Side-chain replacements in a nanobody against a cyanobacterial cupin

A tryptophan on a beta strand, surrounded by hydrophobic side chains, a serine and a glutamate, marks this site on a cupin domain-containing protein from Oscillatoriaceae. The sequence used may be just one domain of that protein.

Target: MINESRINEIKNTWVKKGFKCEVSITPPGEYWSSDGHETDEVIIPLEGELELSLRGKTFRSTIGEEIVIPAGEPHTFKSVGKVASRVYWLYGYEHE

Starting nanobody (VHH): EVQLVESGGGLVQPGGSLRLSCAASGRSISYYRVGWFRQAPGQEREFVALISASGSRTDYSDSAKGRFTISRDNAKNTVYLQMNSLKPEDTGVYFCAAGQPPPGDWRYWGQGTQVTVSS

Predicted complex (target, then binder):
Amino acid sequence: MINESRINEIKNTWVKKGFKCEVSITPPGEYWSSDGHETDEVIIPLEGELELSLRGKTFRSTIGEEIVIPAGEPHTFKSVGKVASRVYWLYGYEHE
Amino acid sequence: EVQLVESGGGLVQPGGSLRLSCAASGRSISYYRVGWFRQAPGQEREFVALISASGSRTDYSDSAKGRFTISRDNAKNTVYLQMNSLKPEDTGVYFCAAGQPPPGDWRYWGQGTQVTVSS
Repeated sequence: MINESRINEIKNTWVKKGFKCEVSITPPGEYWSSDGHETDEVIIPLEGELELSLRGKTFRSTIGEEIVIPAGEPHTFKSVGKVASRVYWLYGYEHE
Repeated sequence: EVQLVESGGGLVQPGGSLRLSCAASGRSISYYRVGWFRQAPGQEREFVALISASGSRTDYSDSAKGRFTISRDNAKNTVYLQMNSLKPEDTGVYFCAAGQPPPGDWRYWGQGTQVTVSS
């Protein structure tokens, strides 16, 4: 089901643009929100289920999907499955 | 929910070293990236160092580079900040914080540990 070559291609495209990449693991039931960041942000789901809210829409993630969160956009996500949600998280902003 | 408790602060002379610990409970610290921040009296809280959840990435403020090292020990559910070559300007309360890359905010904070660098 997961196409590792396609996922790596997406990841590498953003890394070539100078984005950092981390694996993010969200425990079942954990909910997070943000007012947005200075740069675009990308999530590539690897395992588990995420429920995301962005631009007034709520939707479930698909494994291997490239989800772009535009700079400045408020968003939320919640791990809604029985297992932790694992994603590649690609981001261009610095910590503060 | 994760709770964070810092320890290892104290009084040290310039040039000395301290190792701070950030002990997590309630949940594994391995879910989170962890950062260290510090605040001197009358100053805004400032970033010192971070380590990603996997441990594969670290980053440091300009003032910390070359002197401080952040690390994690999953077996002890603890993150460390090794501080060497301490200067009076490093004086302050040091806080650890835990967050997730998305949304990137620091949700969980410890109560802090005092570091004083003075002759």

Every structure here was predicted by computer, and every effect was calculated from the modelled interface rather than measured. Residues are numbered sequentially along each chain, without an antibody numbering scheme.

The tryptophan is the target's Trp89. At the start, the nanobody's CDR3 prolines 101 and 102 rested against it, CDR1 covered the target's Ile25, Pro27, Glu30 and Trp32, and CDR2 lay near Lys20, Glu22 and His95. All replacements were in the nanobody, and each mutant was compared with the parent sequence, meaning the best design up to that point.

1. The CDR3 pair p.Gly99Trp and p.Gln100Met was predicted to weaken binding. Gly99 had grazed the target's Trp32, while Gln100 lay against that ring and hydrogen-bonded to Ser24 and the Ile25 backbone. Added bulk or the lost amide may have mattered, but the mutant had no reliable pose to show which.

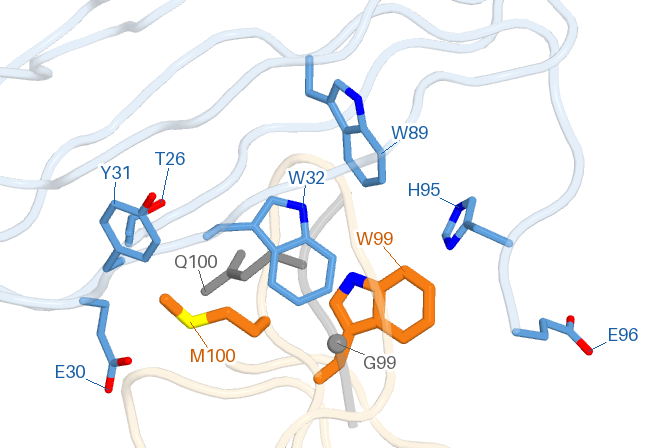
p.Gly99Trp and p.Gln100Met with target Thr26, Glu30, Trp32 and Trp89, showing old side chains in gray, new ones in orange and target residues in blue. These views use one predicted model apiece and draw its polar contacts as dashes; the text goes by what most predictions agree on, which may be fewer bonds.

2. Combining p.Pro101Tyr and p.Pro103Phe in CDR3 was computed to be unfavorable. Pro101 had contacted the target's Ser24 and Trp89, and Pro103 its Trp32, Ser33, Ser34 and Phe77, with a backbone hydrogen bond to His37. The aromatic rings may have been too large, although their placement remained uncertain.

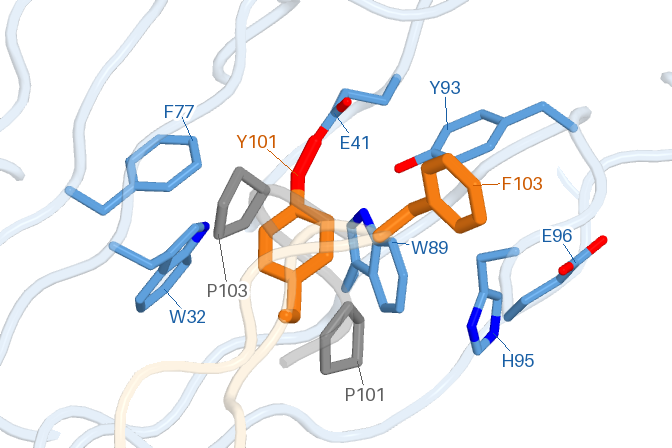
p.Pro101Tyr and p.Pro103Phe with target Trp32, Phe77, Trp89 and His95.

3. With p.Pro101Gly alone, predicted binding was weaker, and no dependable complex emerged. Glycine loosens a backbone that proline restrains, and it plausibly left nothing to replace the ring's contact with the target's Ser24 and Trp89.

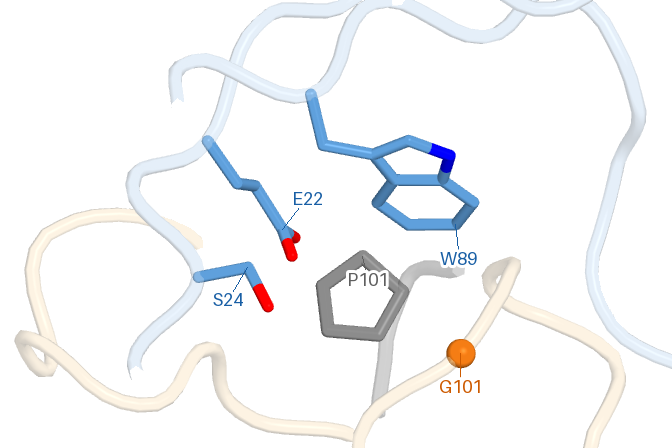
p.Pro101Gly, overlaid on the parent's pose, with target Glu22, Ser24 and Trp89.

4. The mutant carrying p.Tyr32Gly in CDR1 and p.Gly104Tyr in CDR3 was expected to be a weaker binder. Tyr32 had hydrogen-bonded to the target's Glu30 and leaned on Trp32, whereas Gly104 only brushed Trp89 and Tyr93. Losing the tyrosine was a plausible cost, but the uncertain pose left either replacement suspect.

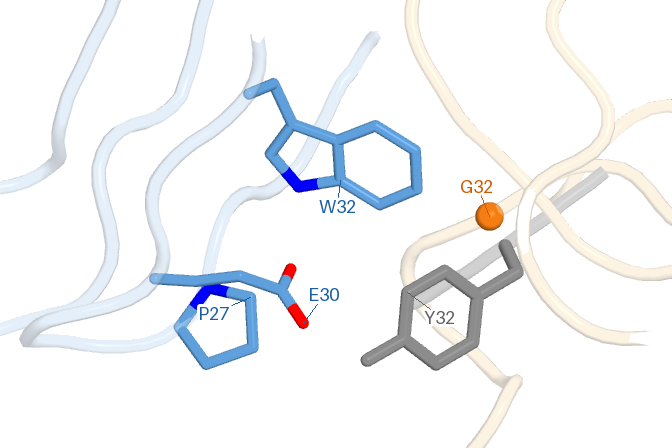
p.Tyr32Gly, overlaid on the parent's pose, with target Pro27, Glu30 and Trp32.

5. Together, p.Ser54Met in CDR2 and p.Pro101Asn in CDR3 were predicted to strengthen binding. Ser54 had lacked a stable contact, and Met54 merely skimmed the target's Val23 and Ile25. Asn101 traded proline's packing for hydrogen bonds to Glu22, the Val23 backbone and, through its own backbone, Ser24. An amide suits this polar stretch of strand, though its contribution was not isolated. Both replacements entered the parent sequence.

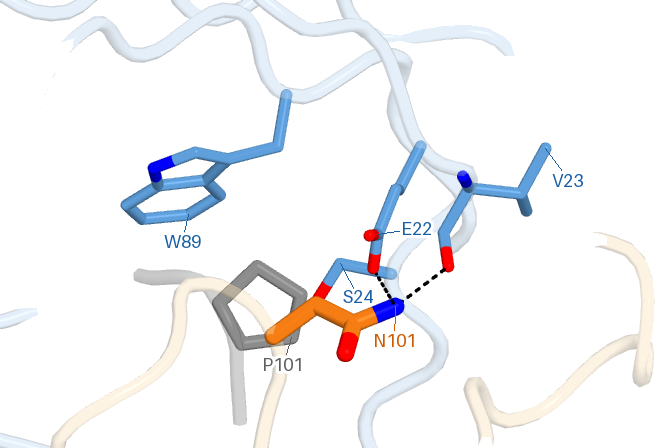
p.Pro101Asn with target Glu22, Val23, Ser24 and Trp89.

6. Predicted binding was far weaker with p.Leu50Arg in CDR2 plus p.Gln100Gly and p.Pro102Met in CDR3. In the parent, Leu50 met the target's His95, Gln100 bonded to Ser24 and touched Trp32 and Phe77, and Pro102 lay against Trp89, Tyr91 and Tyr93. Without a trustworthy pose, the loss could not be assigned to any one change.

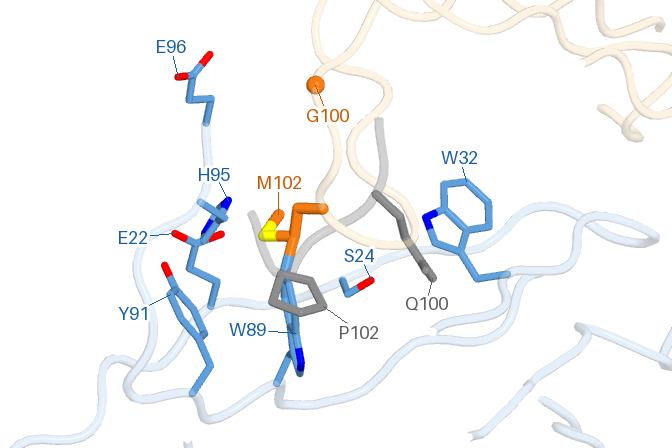
p.Gln100Gly and p.Pro102Met with target Ser24, Trp32, Trp89 and Tyr91.

7. On its own, p.Gln100Gly was computed to be unfavorable, again with an unresolved pose. In this version of CDR3, the glutamine's hydrogen bond to the target's Ser24 and its contact with Trp32 and Phe77 may have helped seat the loop.

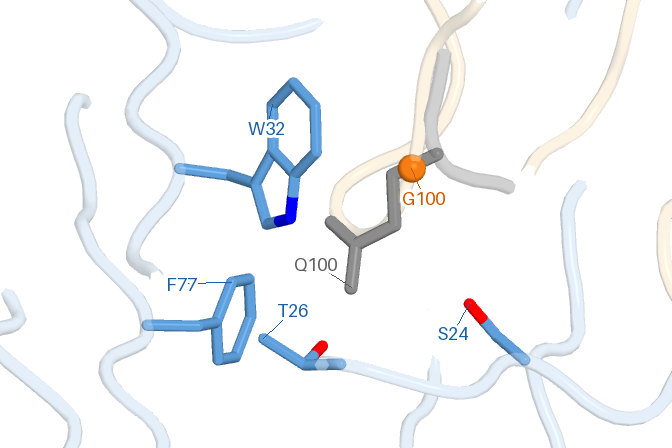
p.Gln100Gly with target Ser24, Thr26, Trp32 and Phe77.

8. The CDR3 mutant with p.Pro102Met and p.Pro103Gly was predicted to bind better. Pro102 had touched the target's Trp89, Tyr91 and Tyr93; Met102 reached Ser24 and the hydrophobic cluster of Ile43, Phe77, Val87 and Trp89. Gly103 gave up proline's contacts with Tyr91 and His95, only grazing His37 and Trp89. Methionine's long, flexible side chain suits such a cluster, and glycine may have let the loop deliver it. The pair was carried forward.

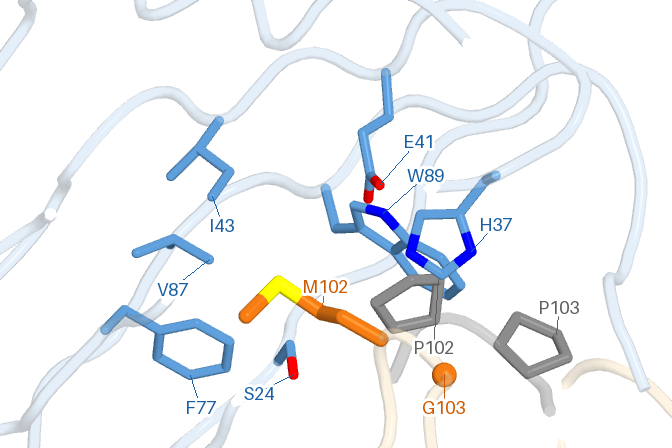
p.Pro102Met and p.Pro103Gly with target His37, Ile43, Phe77, Val87 and Trp89.

9. Introducing p.Tyr31Trp in CDR1 with p.Met102Ala in CDR3 was predicted to weaken binding greatly. Tyr31 had covered the target's Ile25 and Pro27. Alanine is probably too short to span the cluster that Met102 occupied, but the larger ring could also have interfered, and no credible pose distinguished these explanations.

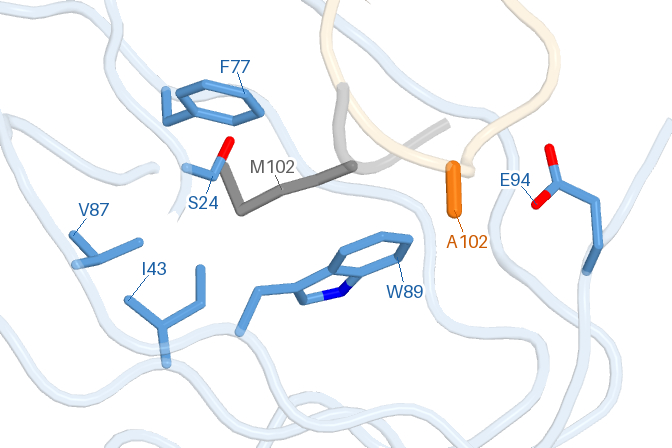
p.Met102Ala, overlaid on the parent's pose, with target Ile43, Phe77, Val87 and Trp89.

10. The single CDR1 replacement p.Tyr32Asp gave an expected weaker binder. The tyrosine's hydrogen bond to the target's Glu30 and its contact with Trp32 disappeared, and a carboxylate now sat beside Glu30. Charge repulsion likely compounded the loss of the ring.

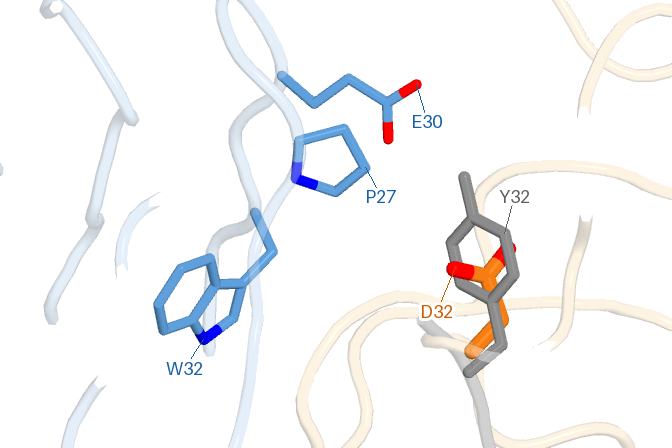
p.Tyr32Asp with target Pro27, Glu30 and Trp32.

11. Tried in the parent containing Met102 and Gly103, p.Gln100Gly was computed to be favorable. Gln100 had by now bonded to the target's Thr26 while touching Trp32 and Phe77; glycine kept just a faint contact with Trp32. In CDR2, however, Ser52 and the backbones of Ala53 and Met54 gained hydrogen bonds to the target's Glu22. Removing the side chain perhaps let the nanobody settle differently. Gly100 was retained, and the contrast with mutant 7 showed how much a replacement can depend on its neighbors.

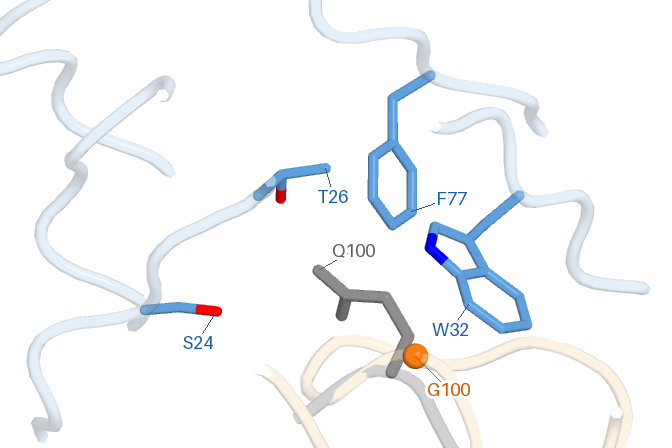
p.Gln100Gly with target Ser24, Thr26, Trp32 and Phe77.

12. With p.Arg33Lys in CDR1, p.Leu50Val in CDR2 and p.Gly100Pro in CDR3, the nanobody was predicted to bind much worse. Lys33 did not preserve arginine's salt bridge to the target's Glu96, and position 50 exchanged a marginal contact with Glu96 for one with His95. Pro100 pressed against Trp32, but the pose moved and the Ala53 and Met54 backbones released Glu22. These losses apparently outweighed the added packing.

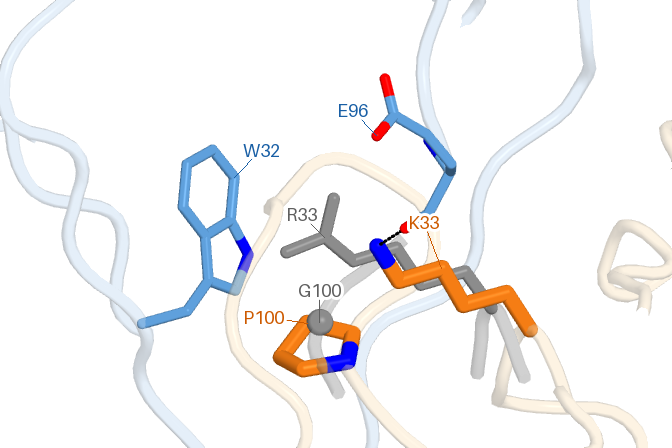
p.Arg33Lys and p.Gly100Pro with target Trp32 and Glu96.

13. The combination of p.Met54Ser in CDR2 with p.Asn101Phe and p.Asp105Asn in CDR3 was computed to be strongly unfavorable. Phe101 surrendered asparagine's hydrogen bonds to the target's Glu22 and Ser24 and reached Ile43, Phe77 and Trp89. Asn105 turned a slight contact into a bond with the Ser33 backbone. Meanwhile the pose shifted, and position 54 and its CDR2 neighbors lost their bonds to Glu22, which hydrophobic contact seemingly could not replace.

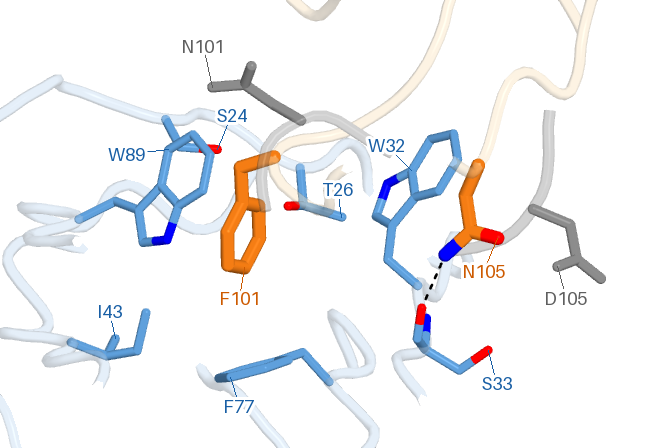
p.Asn101Phe and p.Asp105Asn with target Ser24, Ser33, Ile43, Phe77 and Trp89.

14. A far weaker binder was expected from p.Tyr31Asp, p.Met54Ile and p.Gly103Asp, one in each CDR. Tyr31 had covered the target's Ile25 and Pro27, Met54 had engaged Glu22, and Gly103 had skirted Trp32, His37 and Phe77. Aspartate is a poor match for nonpolar surfaces, but no reliable pose was available to test that explanation.

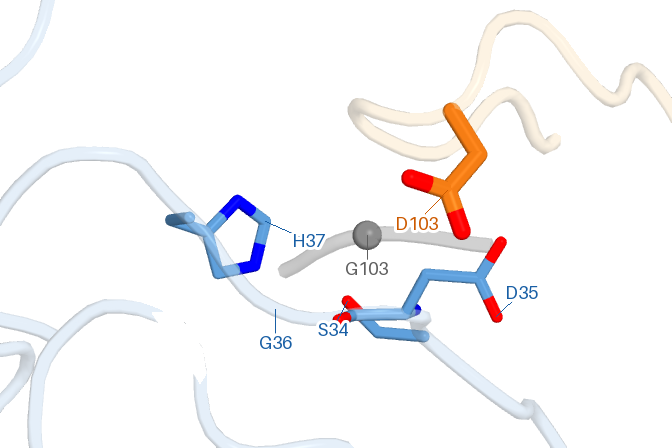
p.Gly103Asp, overlaid on the parent's pose, with target Ser34, Asp35, Gly36 and His37.

15. Predicted binding became much weaker after p.Ser52Gly in CDR2 with p.Gly99Ala and p.Asn101His in CDR3. His101 kept the hydrogen bonds to the target's Glu22 and Ser24, and Ala99 made firmer contact with Trp32. Gly52, however, had no hydroxyl for Glu22, and the backbone bonds from Ala53, Met54 and Ser56 also vanished. This suggested that bonding from position 101 was not enough without CDR2.

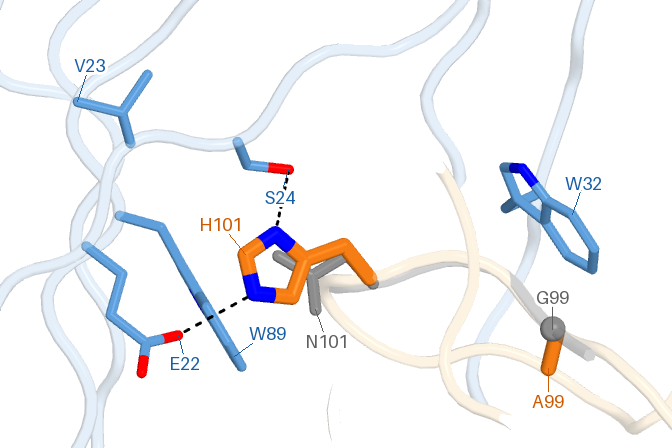
p.Gly99Ala and p.Asn101His with target Glu22, Ser24, Trp32 and Trp89.

16. Pairing p.Gly55Ala in CDR2 with p.Asn101Asp in CDR3 was predicted to weaken binding. Ala55 lost glycine's light touch on the target's Glu22. Asp101 placed a negative charge near that glutamate in place of asparagine's hydrogen bonds, probably causing repulsion. Ser52, Ala53 and Met54 also let go of Glu22, and new bonds from Arg57 to the target's His95 and Asp105 to its Ser33 did not compensate.

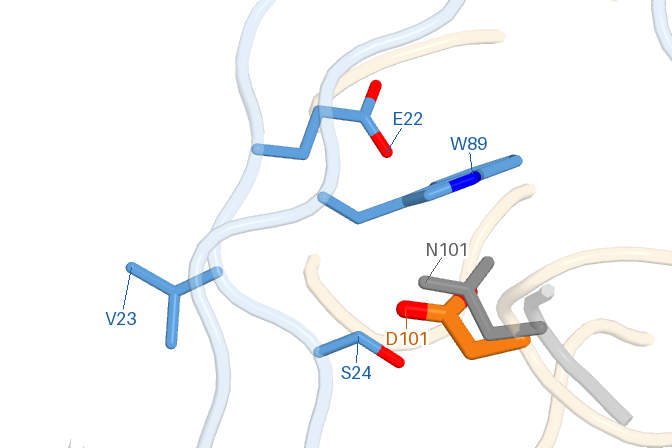
p.Asn101Asp with target Glu22, Val23, Ser24 and Trp89.

17. By itself, p.Asn101Gly was predicted to bind far worse. Glycine made no hydrogen bonds to the target's Glu22 or Ser24 and scarcely reached Trp89. Ser52, Ala53 and Met54 lost their bonds to Glu22 as well, although Phe47 and Leu50 gained contact with the target's His95. The asparagine thus appeared to organize an interface extending beyond its own loop.

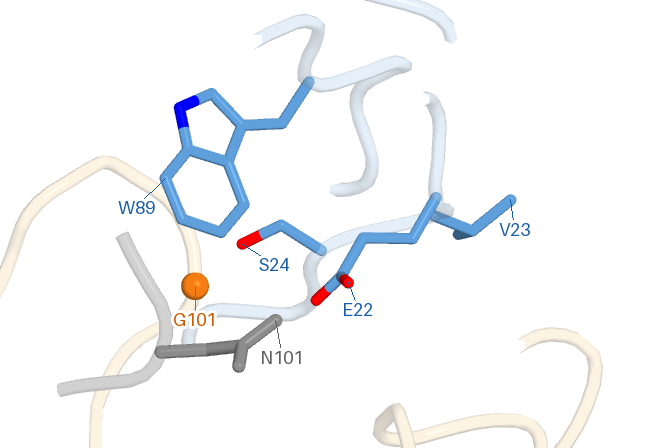
p.Asn101Gly with target Glu22, Val23, Ser24 and Trp89.

18. At the end of CDR3, p.Arg107Trp with p.Tyr108Phe was computed to be highly unfavorable. Trp107 lay against the target's Tyr31 and Trp32 but lacked arginine's hydrogen bond to the Tyr31 backbone. Phe108 lost the tyrosine's slight contacts with Glu30 and Trp32. Polar groups may matter here, though these modest changes did not fully explain so large an effect.

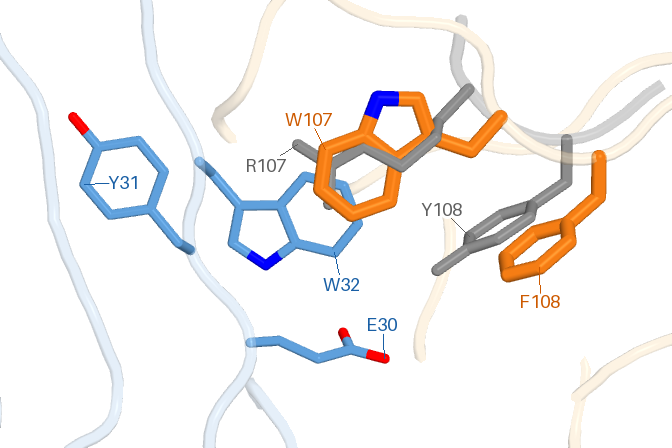
p.Arg107Trp and p.Tyr108Phe with target Glu30, Tyr31 and Trp32.

19. The CDR2 set p.Leu50Arg, p.Ser56Val and p.Arg57Ser was expected to give a stronger binder. Where Leu50 had hardly reached the target's Glu96, Arg50 lay along His95 and Glu96 and bonded to the His95 backbone. Val56 exchanged hydrogen bonds to Glu22 and Tyr91 for packing against Lys20 and Glu22. Ser57 gave up arginine's contacts with Tyr93 and Glu96 but hydrogen-bonded to Tyr91. A positive charge suits the acidic terminus, although Arg50 had also appeared in mutant 6 and was never tested alone. All three were kept.

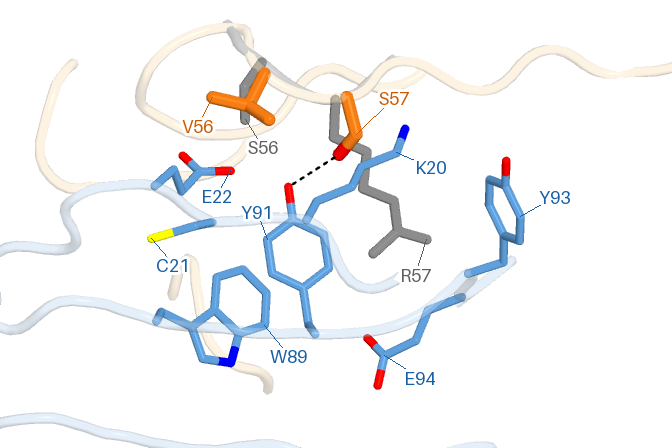
p.Ser56Val and p.Arg57Ser with target Lys20, Glu22 and Tyr91.

Mutant 19 was the best design overall, with a confidently modelled interface and much stronger predicted binding than the starting nanobody. It carried p.Leu50Arg, p.Ser54Met, p.Ser56Val, p.Arg57Ser, p.Gln100Gly, p.Pro101Asn, p.Pro102Met and p.Pro103Gly.

Final nanobody: EVQLVESGGGLVQPGGSLRLSCAASGRSISYYRVGWFRQAPGQEREFVARISAMGVSTDYSDSAKGRFTISRDNAKNTVYLQMNSLKPEDTGVYFCAAGGNMGGDWRYWGQGTQVTVSS

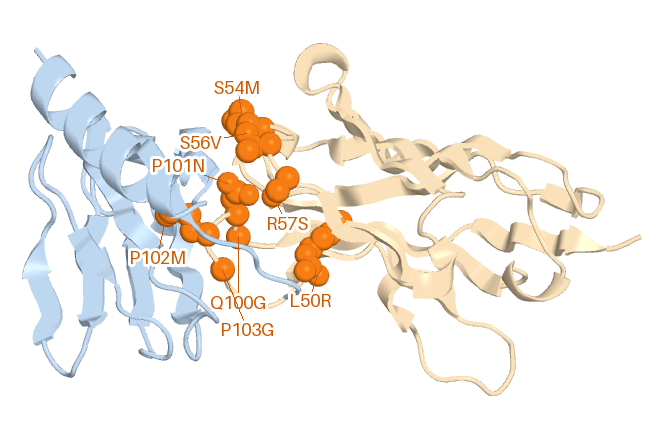
The final complex, with the target in pale blue, the nanobody in pale orange and side chains differing from the start as orange spheres.

For this target, the predictions favored a neutral amide at binder position 101, bonding to the target's Glu22 and Ser24, beside a long hydrophobic side chain at 102 reaching Ile43, Phe77, Val87 and Trp89. Glycines at 100 and 103 accompanied that arrangement, with Gly100 helping only after 102 and 103 had changed. CDR2 supported it by bonding to the target's Glu22 through Ser52 and the backbone, and to Tyr91 through Ser57.

Around this center, the best models kept the binder's Tyr31 over Ile25 and Pro27, its Tyr32 and Arg27 at Glu30, its Arg107 at the target's Tyr31 backbone and Trp32, and its Arg33 and Arg50 at the acidic terminus. The predictions disfavored acidic side chains facing Glu22 or Glu30, glycine at 101, and combinations that bought extra packing at the cost of the hydrogen bonds around Glu22.